Editing a nanobody against acylphosphatase

The target is acylphosphatase: MSDRIRAHVYVSGRVQGVYYRANTRDTARERDIDGWVRNLDDGRVEAVFEGPREAVESMVGWCHTGSPKARVESVDAAYDDPEGVDGFEIRR

The starting nanobody, numbered sequentially along its chain: AVQLQASGGGFVQPGGSLRLSCAASGFTVSDATMNWFRQAPGKEREFVSEITRHLGSTYYADSVKGRFTISRDNSKNTVYLQMNSLRAEDTATYYCAKFDLGEGGYRTSLYWGQGTQVTVSS

In silico complex, binder last:
């Protein structure tokens, strides 16, 4: 049994309007990570990643790069037990 | 103190090969997720490749899949990027980086060292 984990992530910087959410979704799906990503009204991006610990940790690290036009200032993560999200989607 | 020293860049003709090295000190490379990034003049920094801590799973940008291979040698505390079938668009400064997870849900970070220049031209 792999050690599954949930990361709840907030990304700050120039991260909206630069295809950050779409790149996050595509990358998460390629890595078989479940969860979601959305824009927040305060200009941040919020994401949840669920999956094997090392893959989730890798996905959090990827958030420092994001999309080609993004300029990431910070990535804050909290780790928790999985809630059983299936698939990866952009949310509102 | 954590230090990363990238080396092995140079001039190469299209279709050629180079191997970049990233010598690490201040930590054990197999305990960290390690990355290669690149940046060409006038462009944003671009993810190239990653090797995960412990298990060593690897990921690649689509633009380099099948041509580049990331690996590590724990006895030398070094990460490598083998670059084959090089193209003009691979011209860039290449950087290695270490991912820090942050403790207890705190700020995560990337630490990277100085880059090494790769130039692919005839």
């Amino acid at each position: 049994m792999s050690d599954r984990i949930r990361a709840h992530v907030y990304v700050s910087g120039r991260v909206q309007g630069v295809y950050y959410r779409a790149n996050t979704r595509d990358t998460a799906r390629e890595r078989d990570i479940d969860g979601w990503v959305r824009n927040l009204d305060d200009g941040r991006v919020e994401a949840v990643f669920e999956g094997p610990r090392e893959a989730v940790e890798s996905m959090v690290g990827w958030c420092h790069t994001g999309s080609p036009k993004a300029r990431v200032e910070s990535v804050d993560a909290a780790y928790d037990d999985p809630e059983g999200v299936d698939g990866f989607e952009i949310r509102r | 103190a954590v230090q990363l020293q990238a080396s092995g860049g140079g001039f190469v003709q299209p279709g050629g090969s180079l191997r970049l090295s990233c010598a690490a000190s201040g930590f054990t490379v197999s305990d960290a997720t390690m990355n290669w990034f690149r940046q060409a003049p006038g462009k944003e920094r671009e993810f190239v490749s990653e090797i995960t801590r412990h298990l060593g799973s690897t990921y690649y940008a689509d633009s380099v899949k099948g041509r580049f291979t990331i690996s590590r040698d724990n006895s030398k505390n070094t990460v490598y990027l083998q670059m084959n079938s090089l193209r003009a668009e691979d011209t860039a400064t290449y950087y290695c980086a270490k991912f820090d997870l942050g403790e207890g849900g705190y700020r995560t970070s990337l630490y990277w060292g100085q880059g090494t220049q790769v130039t692919v031209s005839s």

All structures and binding outcomes here are computer predictions, not measurements.

Round 1. Problem: In the binder's CDR3, what follows from changing threonine 108 to histidine and serine 109 to aspartate? Solution: The modelled interaction gets weaker, so the starting design remains the parent sequence. Binder Thr108 hydrogen bonds to target His64 on a helix and pairs with the backbone of target Val75 on a strand, while binder Ser109 only grazes His64. The variant cannot be placed reliably. Histidine may be too bulky between helix and strand, but either edit could be responsible.

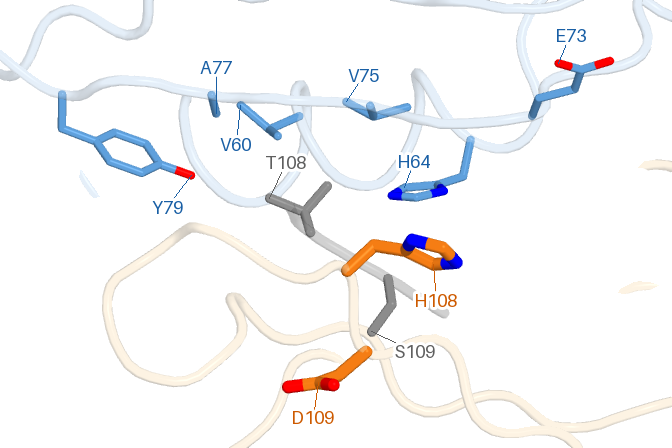
Threonine 108 to histidine and serine 109 to aspartate are overlaid on the parent pose near target His64 and Val75, with old side chains gray, new ones orange and target residues blue. The close-ups each come from a single predicted structure, whose polar contacts are dashed; the discussion ignores those that don't recur across predictions.

Round 2. Problem: How does CDR3 respond to phenylalanine 99 to tyrosine, threonine 108 to alanine and serine 109 to glycine? Solution: The modelled interaction weakens, and the edits are dropped. Binder Phe99 rests against Val60 and Gly61 of the target helix, but the variant's contacts are uncertain. Tyrosine brings a hydroxyl to a nonpolar patch, alanine removes a hydrogen-bonding group and glycine loosens the backbone; any of these might contribute.

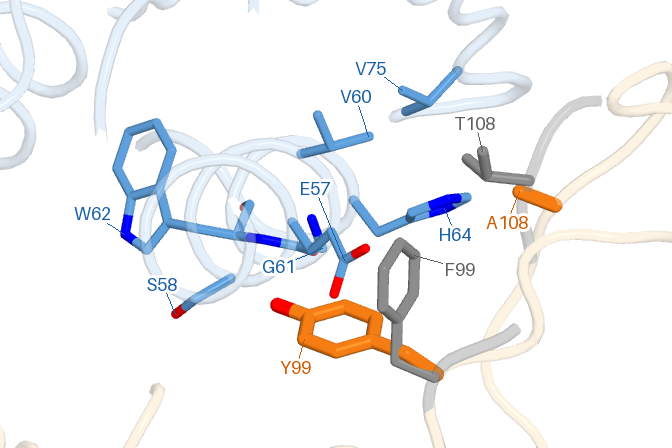
Phenylalanine 99 to tyrosine and threonine 108 to alanine are overlaid on the parent pose beside target Val60, Gly61, His64 and Val75.

Round 3. Problem: What does tyrosine 59 to tryptophan do in the binder's CDR2? Solution: The modelled interaction is about the same, and the parent sequence keeps Tyr59. Both rings lie against target Arg31, which suggests that either aromatic face suits the arginine and the larger one adds little.

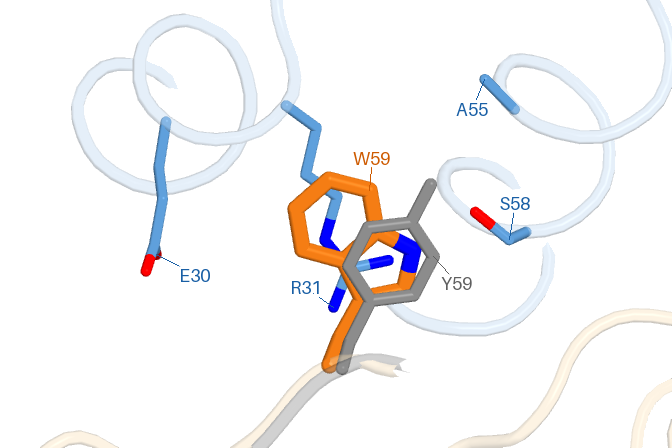
Tyrosine 59 to tryptophan is shown with target Glu30, Arg31 and Ser58.

Round 4. Problem: What happens with threonine 33 to asparagine in CDR1, plus histidine 54 to tyrosine and serine 57 to threonine in CDR2? Solution: The modelled interaction gets stronger, and all three edits enter the parent sequence. Binder Asn33 now brushes target Glu57 and Ser58, and binder Thr57 brushes target Glu54, where neither predecessor has a steady contact. Binder Tyr54 loses histidine's faint touch on Glu54. Such marginal contacts do not explain the gain or single out an edit.

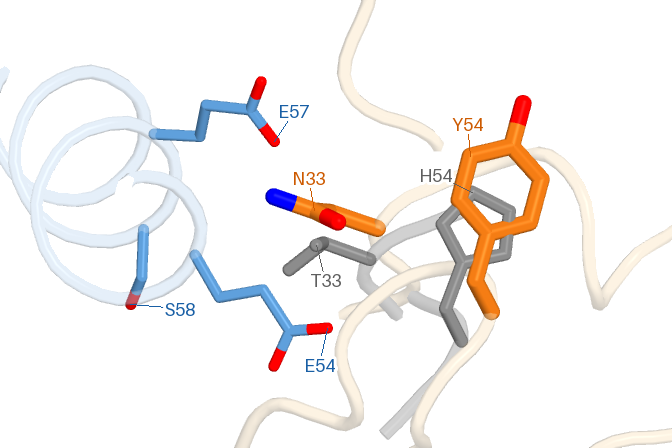
Threonine 33 to asparagine and histidine 54 to tyrosine appear with target Glu54, Glu57 and Ser58.

Round 5. Problem: How does the binder fare with leucine 55 to threonine in CDR2, along with tyrosine 106 to phenylalanine and threonine 108 to serine in CDR3? Solution: The modelled interaction holds roughly steady, so the parent sequence stands. Binder Thr55 keeps leucine's contact with target Glu54 and adds a hydrogen bond, and binder Thr52 also gains one to Glu54. Binder Phe106 retains the backbone bond to target Ala77 but loses tyrosine's packing against Asp76 and Ala78. Binder Ser108 preserves threonine's bonds. The gains and losses may cancel.

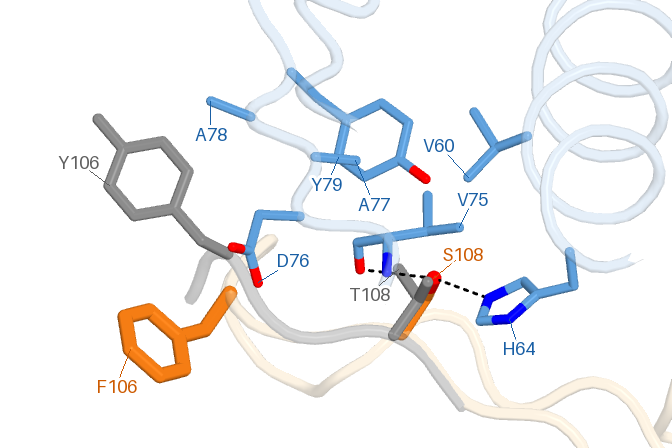
Threonine 108 to serine and tyrosine 106 to phenylalanine are shown with target His64 and Val75 through Tyr79.

Round 6. Problem: What comes of asparagine 33 to proline, tyrosine 54 to arginine and leucine 101 to isoleucine, one edit in each CDR? Solution: The modelled interaction becomes much weaker, and none is kept. In the parent sequence, binder Leu101 leans on target Glu57, Asn33 skims the same helix, and Tyr54 has no lasting contact. No dependable pose emerges for the variant. Proline or the beta-branched isoleucine could distort a loop, though the cause is unresolved.

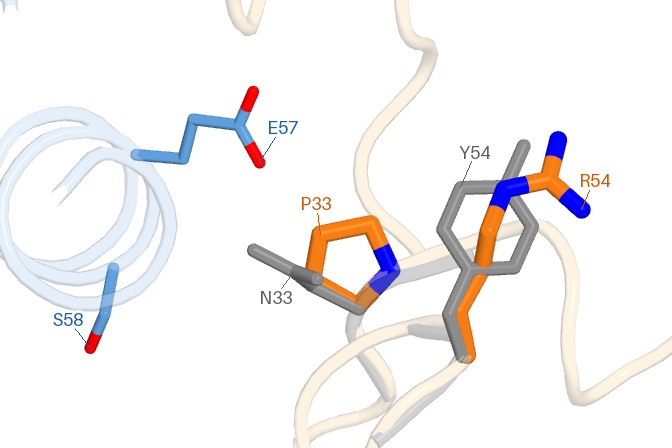
Tyrosine 54 to arginine and asparagine 33 to proline are overlaid on the parent pose with target Glu57 and Ser58.

Round 7. Problem: What is the effect of leucine 110 to histidine in CDR3? Solution: A far weaker modelled interaction results, so Leu110 stays. This binder leucine sits against target His64, and with histidine in its place the complex has no reliable arrangement. The site probably favors a hydrophobic partner over a polar ring that is costly to remove from water.

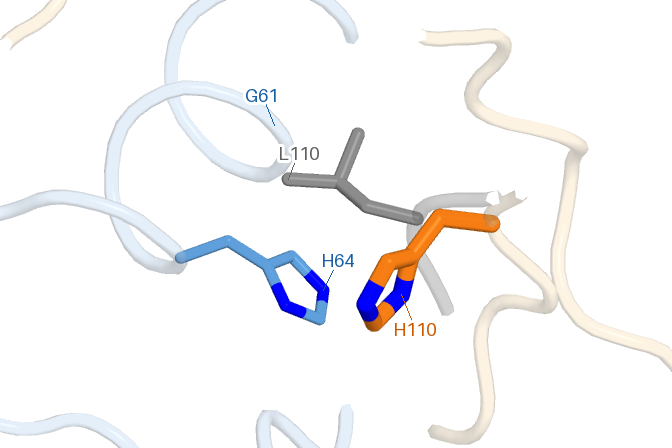
Leucine 110 to histidine is overlaid on the parent pose beside target Gly61 and His64.

Round 8. Problem: What do threonine 108 to serine and leucine 110 to phenylalanine do together in CDR3? Solution: The modelled interaction gets much stronger, and this variant becomes the parent sequence. Binder Ser108 keeps the bonds to target His64 and Val75, while Phe110 extends leucine's contact with His64 to target Gly61. Binder Leu101 and Glu103 both gain contact with target Tyr79, though Glu103 also nears the like-charged target Glu57. The salt bridge from binder Lys65 to target Glu30 disappears, as does the backbone bond from binder Tyr106 to target Ala77. A flat ring covering the helix at a glycine plausibly helps, but neither edit is tested alone.

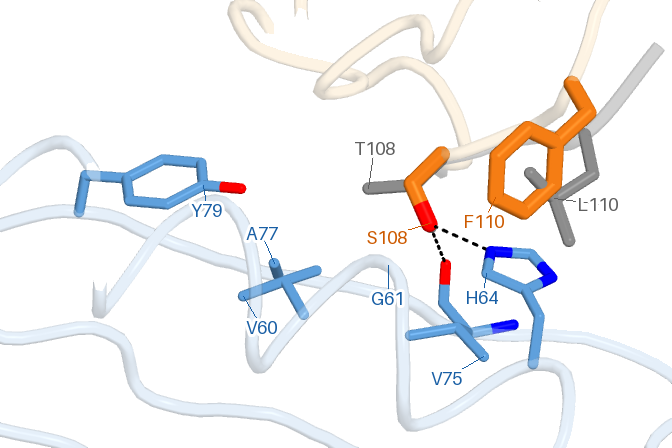
Threonine 108 to serine and leucine 110 to phenylalanine appear with target Gly61, His64 and Val75.

Round 9. Problem: How does phenylalanine 99 to glutamine in CDR3 affect the binder? Solution: It greatly weakens the modelled interaction and is discarded. The binder's ring covers target Val60 and Gly61, whereas the glutamine variant cannot be positioned with confidence. A polar amide is probably a poor match for that nonpolar surface.

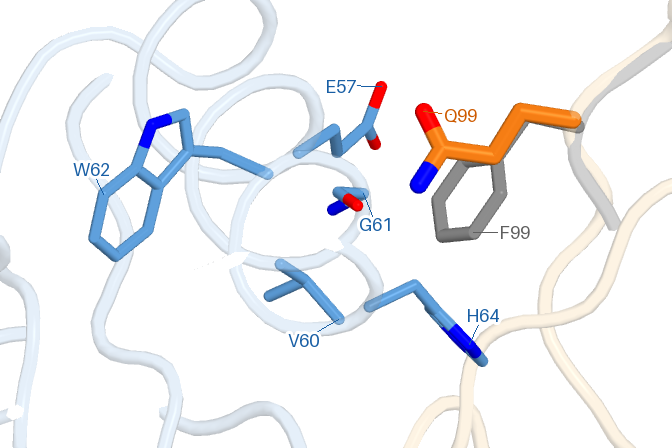
Phenylalanine 99 to glutamine is overlaid on the parent pose near target Val60 and Gly61.

Round 10. Problem: What about tyrosine 59 to histidine in CDR2 with phenylalanine 99 to tryptophan in CDR3? Solution: The modelled interaction is much weaker, leaving the parent sequence unchanged. Before the edits, binder Tyr59 contacts target Arg31 and Ser58, and Phe99 contacts target Val60 and Gly61; afterward the pose is uncertain. Tryptophan may crowd the helix, or histidine may pack less well against the arginine.

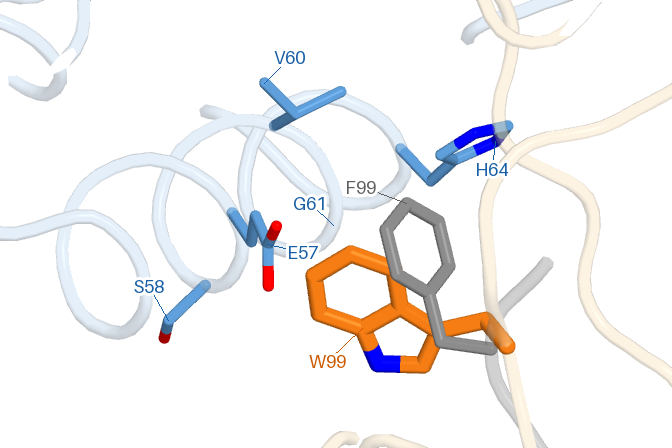
Phenylalanine 99 to tryptophan is overlaid on the parent pose with target Val60, Gly61 and His64.

Round 11. Problem: What follows from arginine 107 to glutamine in CDR3? Solution: The modelled interaction gets weaker, so Arg107 is retained. The binder's arginine lies along target Ser74 and Asp76 and forms a salt bridge with the latter, while glutamine makes only a backbone hydrogen bond to Asp76. Contacts with target Tyr79 also vanish. Binder Lys65 regains its bridge to target Glu30 and Ser108 adds a backbone bond to target His64, but these apparently do not make up for the losses.

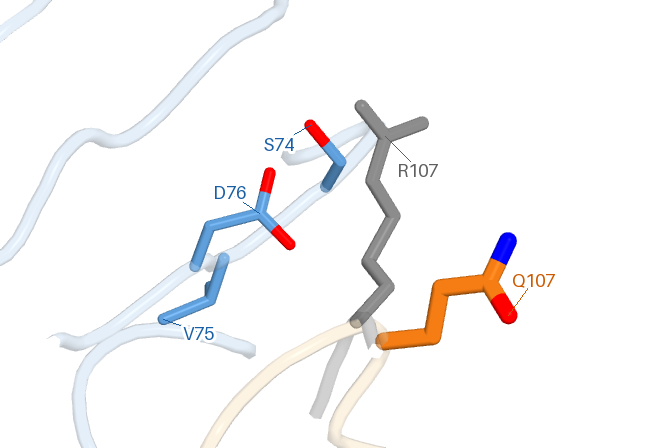
Arginine 107 to glutamine is shown with target Ser74, Val75 and Asp76.

Round 12. Problem: How does phenylalanine 99 to leucine in CDR3 affect the binder? Solution: It strengthens the modelled interaction and joins the parent sequence. Binder Leu99 keeps the contact with target Gly61, while binder Leu101 takes over target Val60. Binder Ser108 trades a hydrogen bond to target Val75 for packing, and Phe110 no longer reaches Gly61. A smaller side chain that is still hydrophobic may let the loop settle more comfortably.

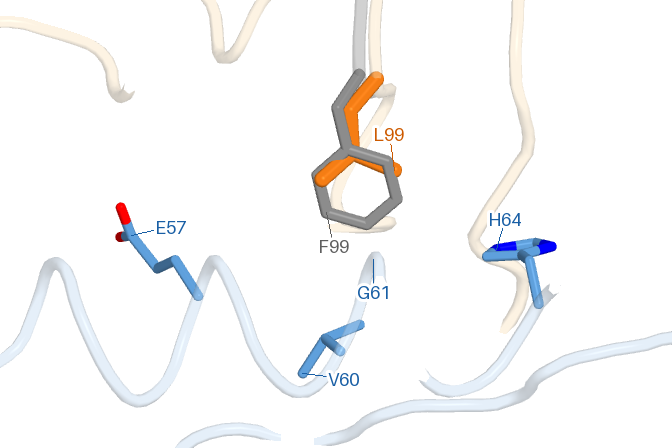
Phenylalanine 99 to leucine appears with target Val60, Gly61 and His64.

Round 13. Problem: What results from threonine 57 to tyrosine in CDR2, with leucine 101 to phenylalanine and glycine 105 to alanine in CDR3? Solution: The modelled interaction weakens sharply, and the edits are set aside. Binder Tyr57 rests on target Glu54 without threonine's hydrogen bond. Binder Phe101 still meets target Glu57 but loses Val60 and the backbone bond to Tyr79. Binder Glu103 also leaves Tyr79, and Ala105 lacks glycine's light touch on target Ala77. Added bulk may displace CDR3, though no single edit can be blamed.

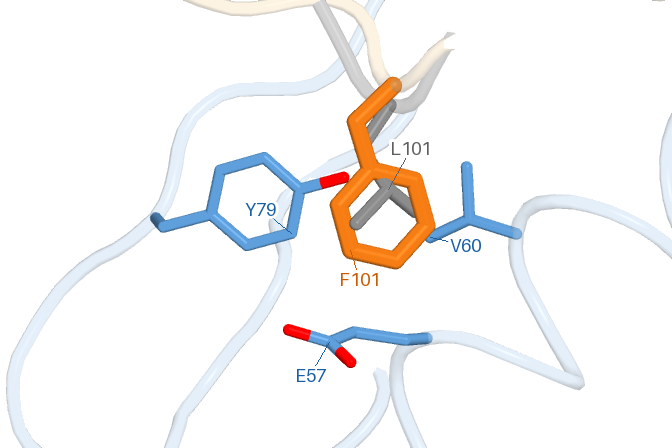
Leucine 101 to phenylalanine is shown with target Glu57, Val60 and Tyr79.

Round 14. Problem: How does CDR3 respond to leucine 99 to arginine, glutamate 103 to threonine and serine 109 to asparagine? Solution: The modelled interaction gets far weaker, and the parent sequence stays. There, binder Leu99 covers target Gly61, Glu103 lies on target Tyr79, and Ser109 grazes target His64. The variant has no trustworthy pose. Burying a charge at position 99 could outweigh any relief of repulsion between binder Glu103 and target Glu57, but the effects cannot be separated.

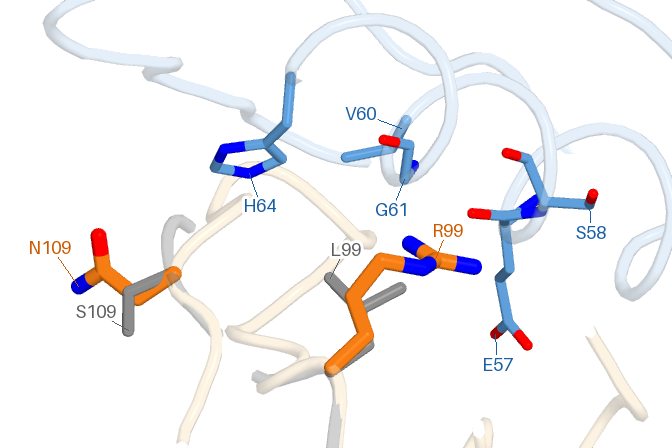
Leucine 99 to arginine and serine 109 to asparagine are overlaid on the parent pose near target Val60, Gly61 and His64.

Round 15. Problem: What does asparagine 33 to threonine do in CDR1? Solution: The modelled interaction is weaker, so Asn33 remains. The binder's asparagine lightly touches target Glu57 and Ser58, while threonine has no steady contact. This lone reversal suggests that Asn33 contributes to the gain in round 4, although such faint contacts do not reveal how.

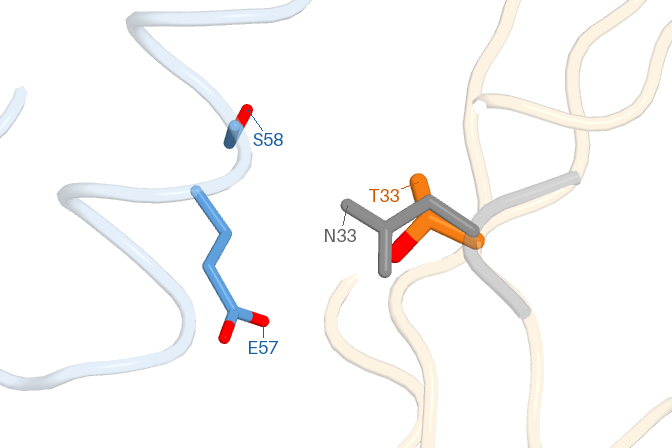
Asparagine 33 to threonine appears with target Glu57 and Ser58.

Round 16. Problem: What happens with asparagine 33 to lysine in CDR1 and leucine 101 to tryptophan in CDR3? Solution: A much weaker modelled interaction follows, and neither edit is kept. Binder Asn33 skims the target helix, while Leu101 fits against target Glu57 and Val60 and bonds through its backbone to Tyr79. The variant's placement is unreliable. Either larger side chain might overfill the space beside the helix.

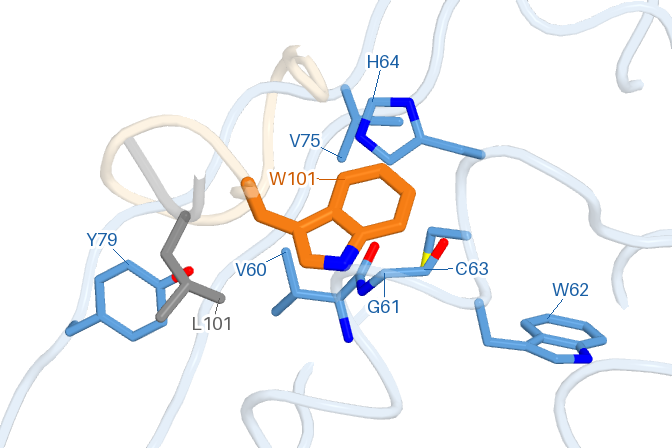
Leucine 101 to tryptophan is overlaid on the parent pose with target Val60, His64 and Tyr79.

The best design overall comes from round 12, with a modelled interaction far stronger than that of the start: AVQLQASGGGFVQPGGSLRLSCAASGFTVSDANMNWFRQAPGKEREFVSEITRYLGTTYYADSVKGRFTISRDNSKNTVYLQMNSLRAEDTATYYCAKLDLGEGGYRSSFYWGQGTQVTVSS

It carries threonine 33 to asparagine, histidine 54 to tyrosine, serine 57 to threonine, phenylalanine 99 to leucine, threonine 108 to serine and leucine 110 to phenylalanine.

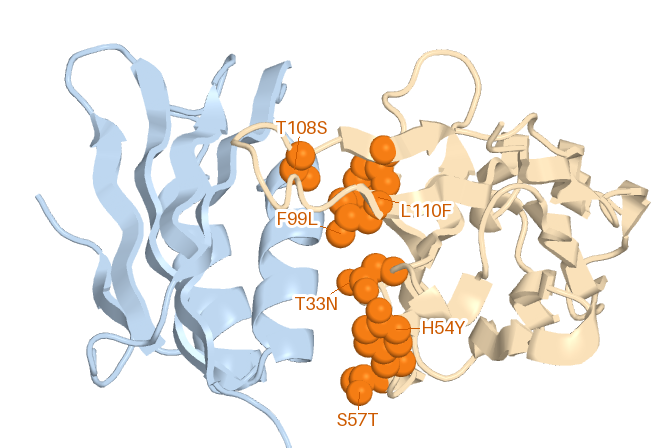
The final complex shows the target in pale blue and the binder in pale orange, with side chains that differ from the start as orange spheres.

The predictions favor a binder whose CDR3 lays hydrophobic side chains on the target helix at Val60, Gly61 and His64: leucine at binder positions 99 and 101, and phenylalanine at 110. Along the neighboring target strand, they favor a small hydroxyl-bearing residue at 108 linking target His64 and Val75, and a positive Arg107 opposite target Asp76. Binder Tyr106 adds packing and a backbone bond on that strand.

Outside CDR3, the predictions favor asparagine at binder position 33 and accept tyrosine or tryptophan at 59. In the best design, binder Thr52 and Thr57 hydrogen bond to target Glu54, while binder Glu44 and Arg53 form salt bridges with target Arg71 and Glu57 respectively, though no round isolates their value.

The predictions argue against glutamine at binder position 99, histidine at 110 and removing the charge at 107. Less certainly, because those edits come with others, they also disfavor arginine or rings larger than phenylalanine at 99, aromatic residues at 101, and losing the hydroxyl at 108.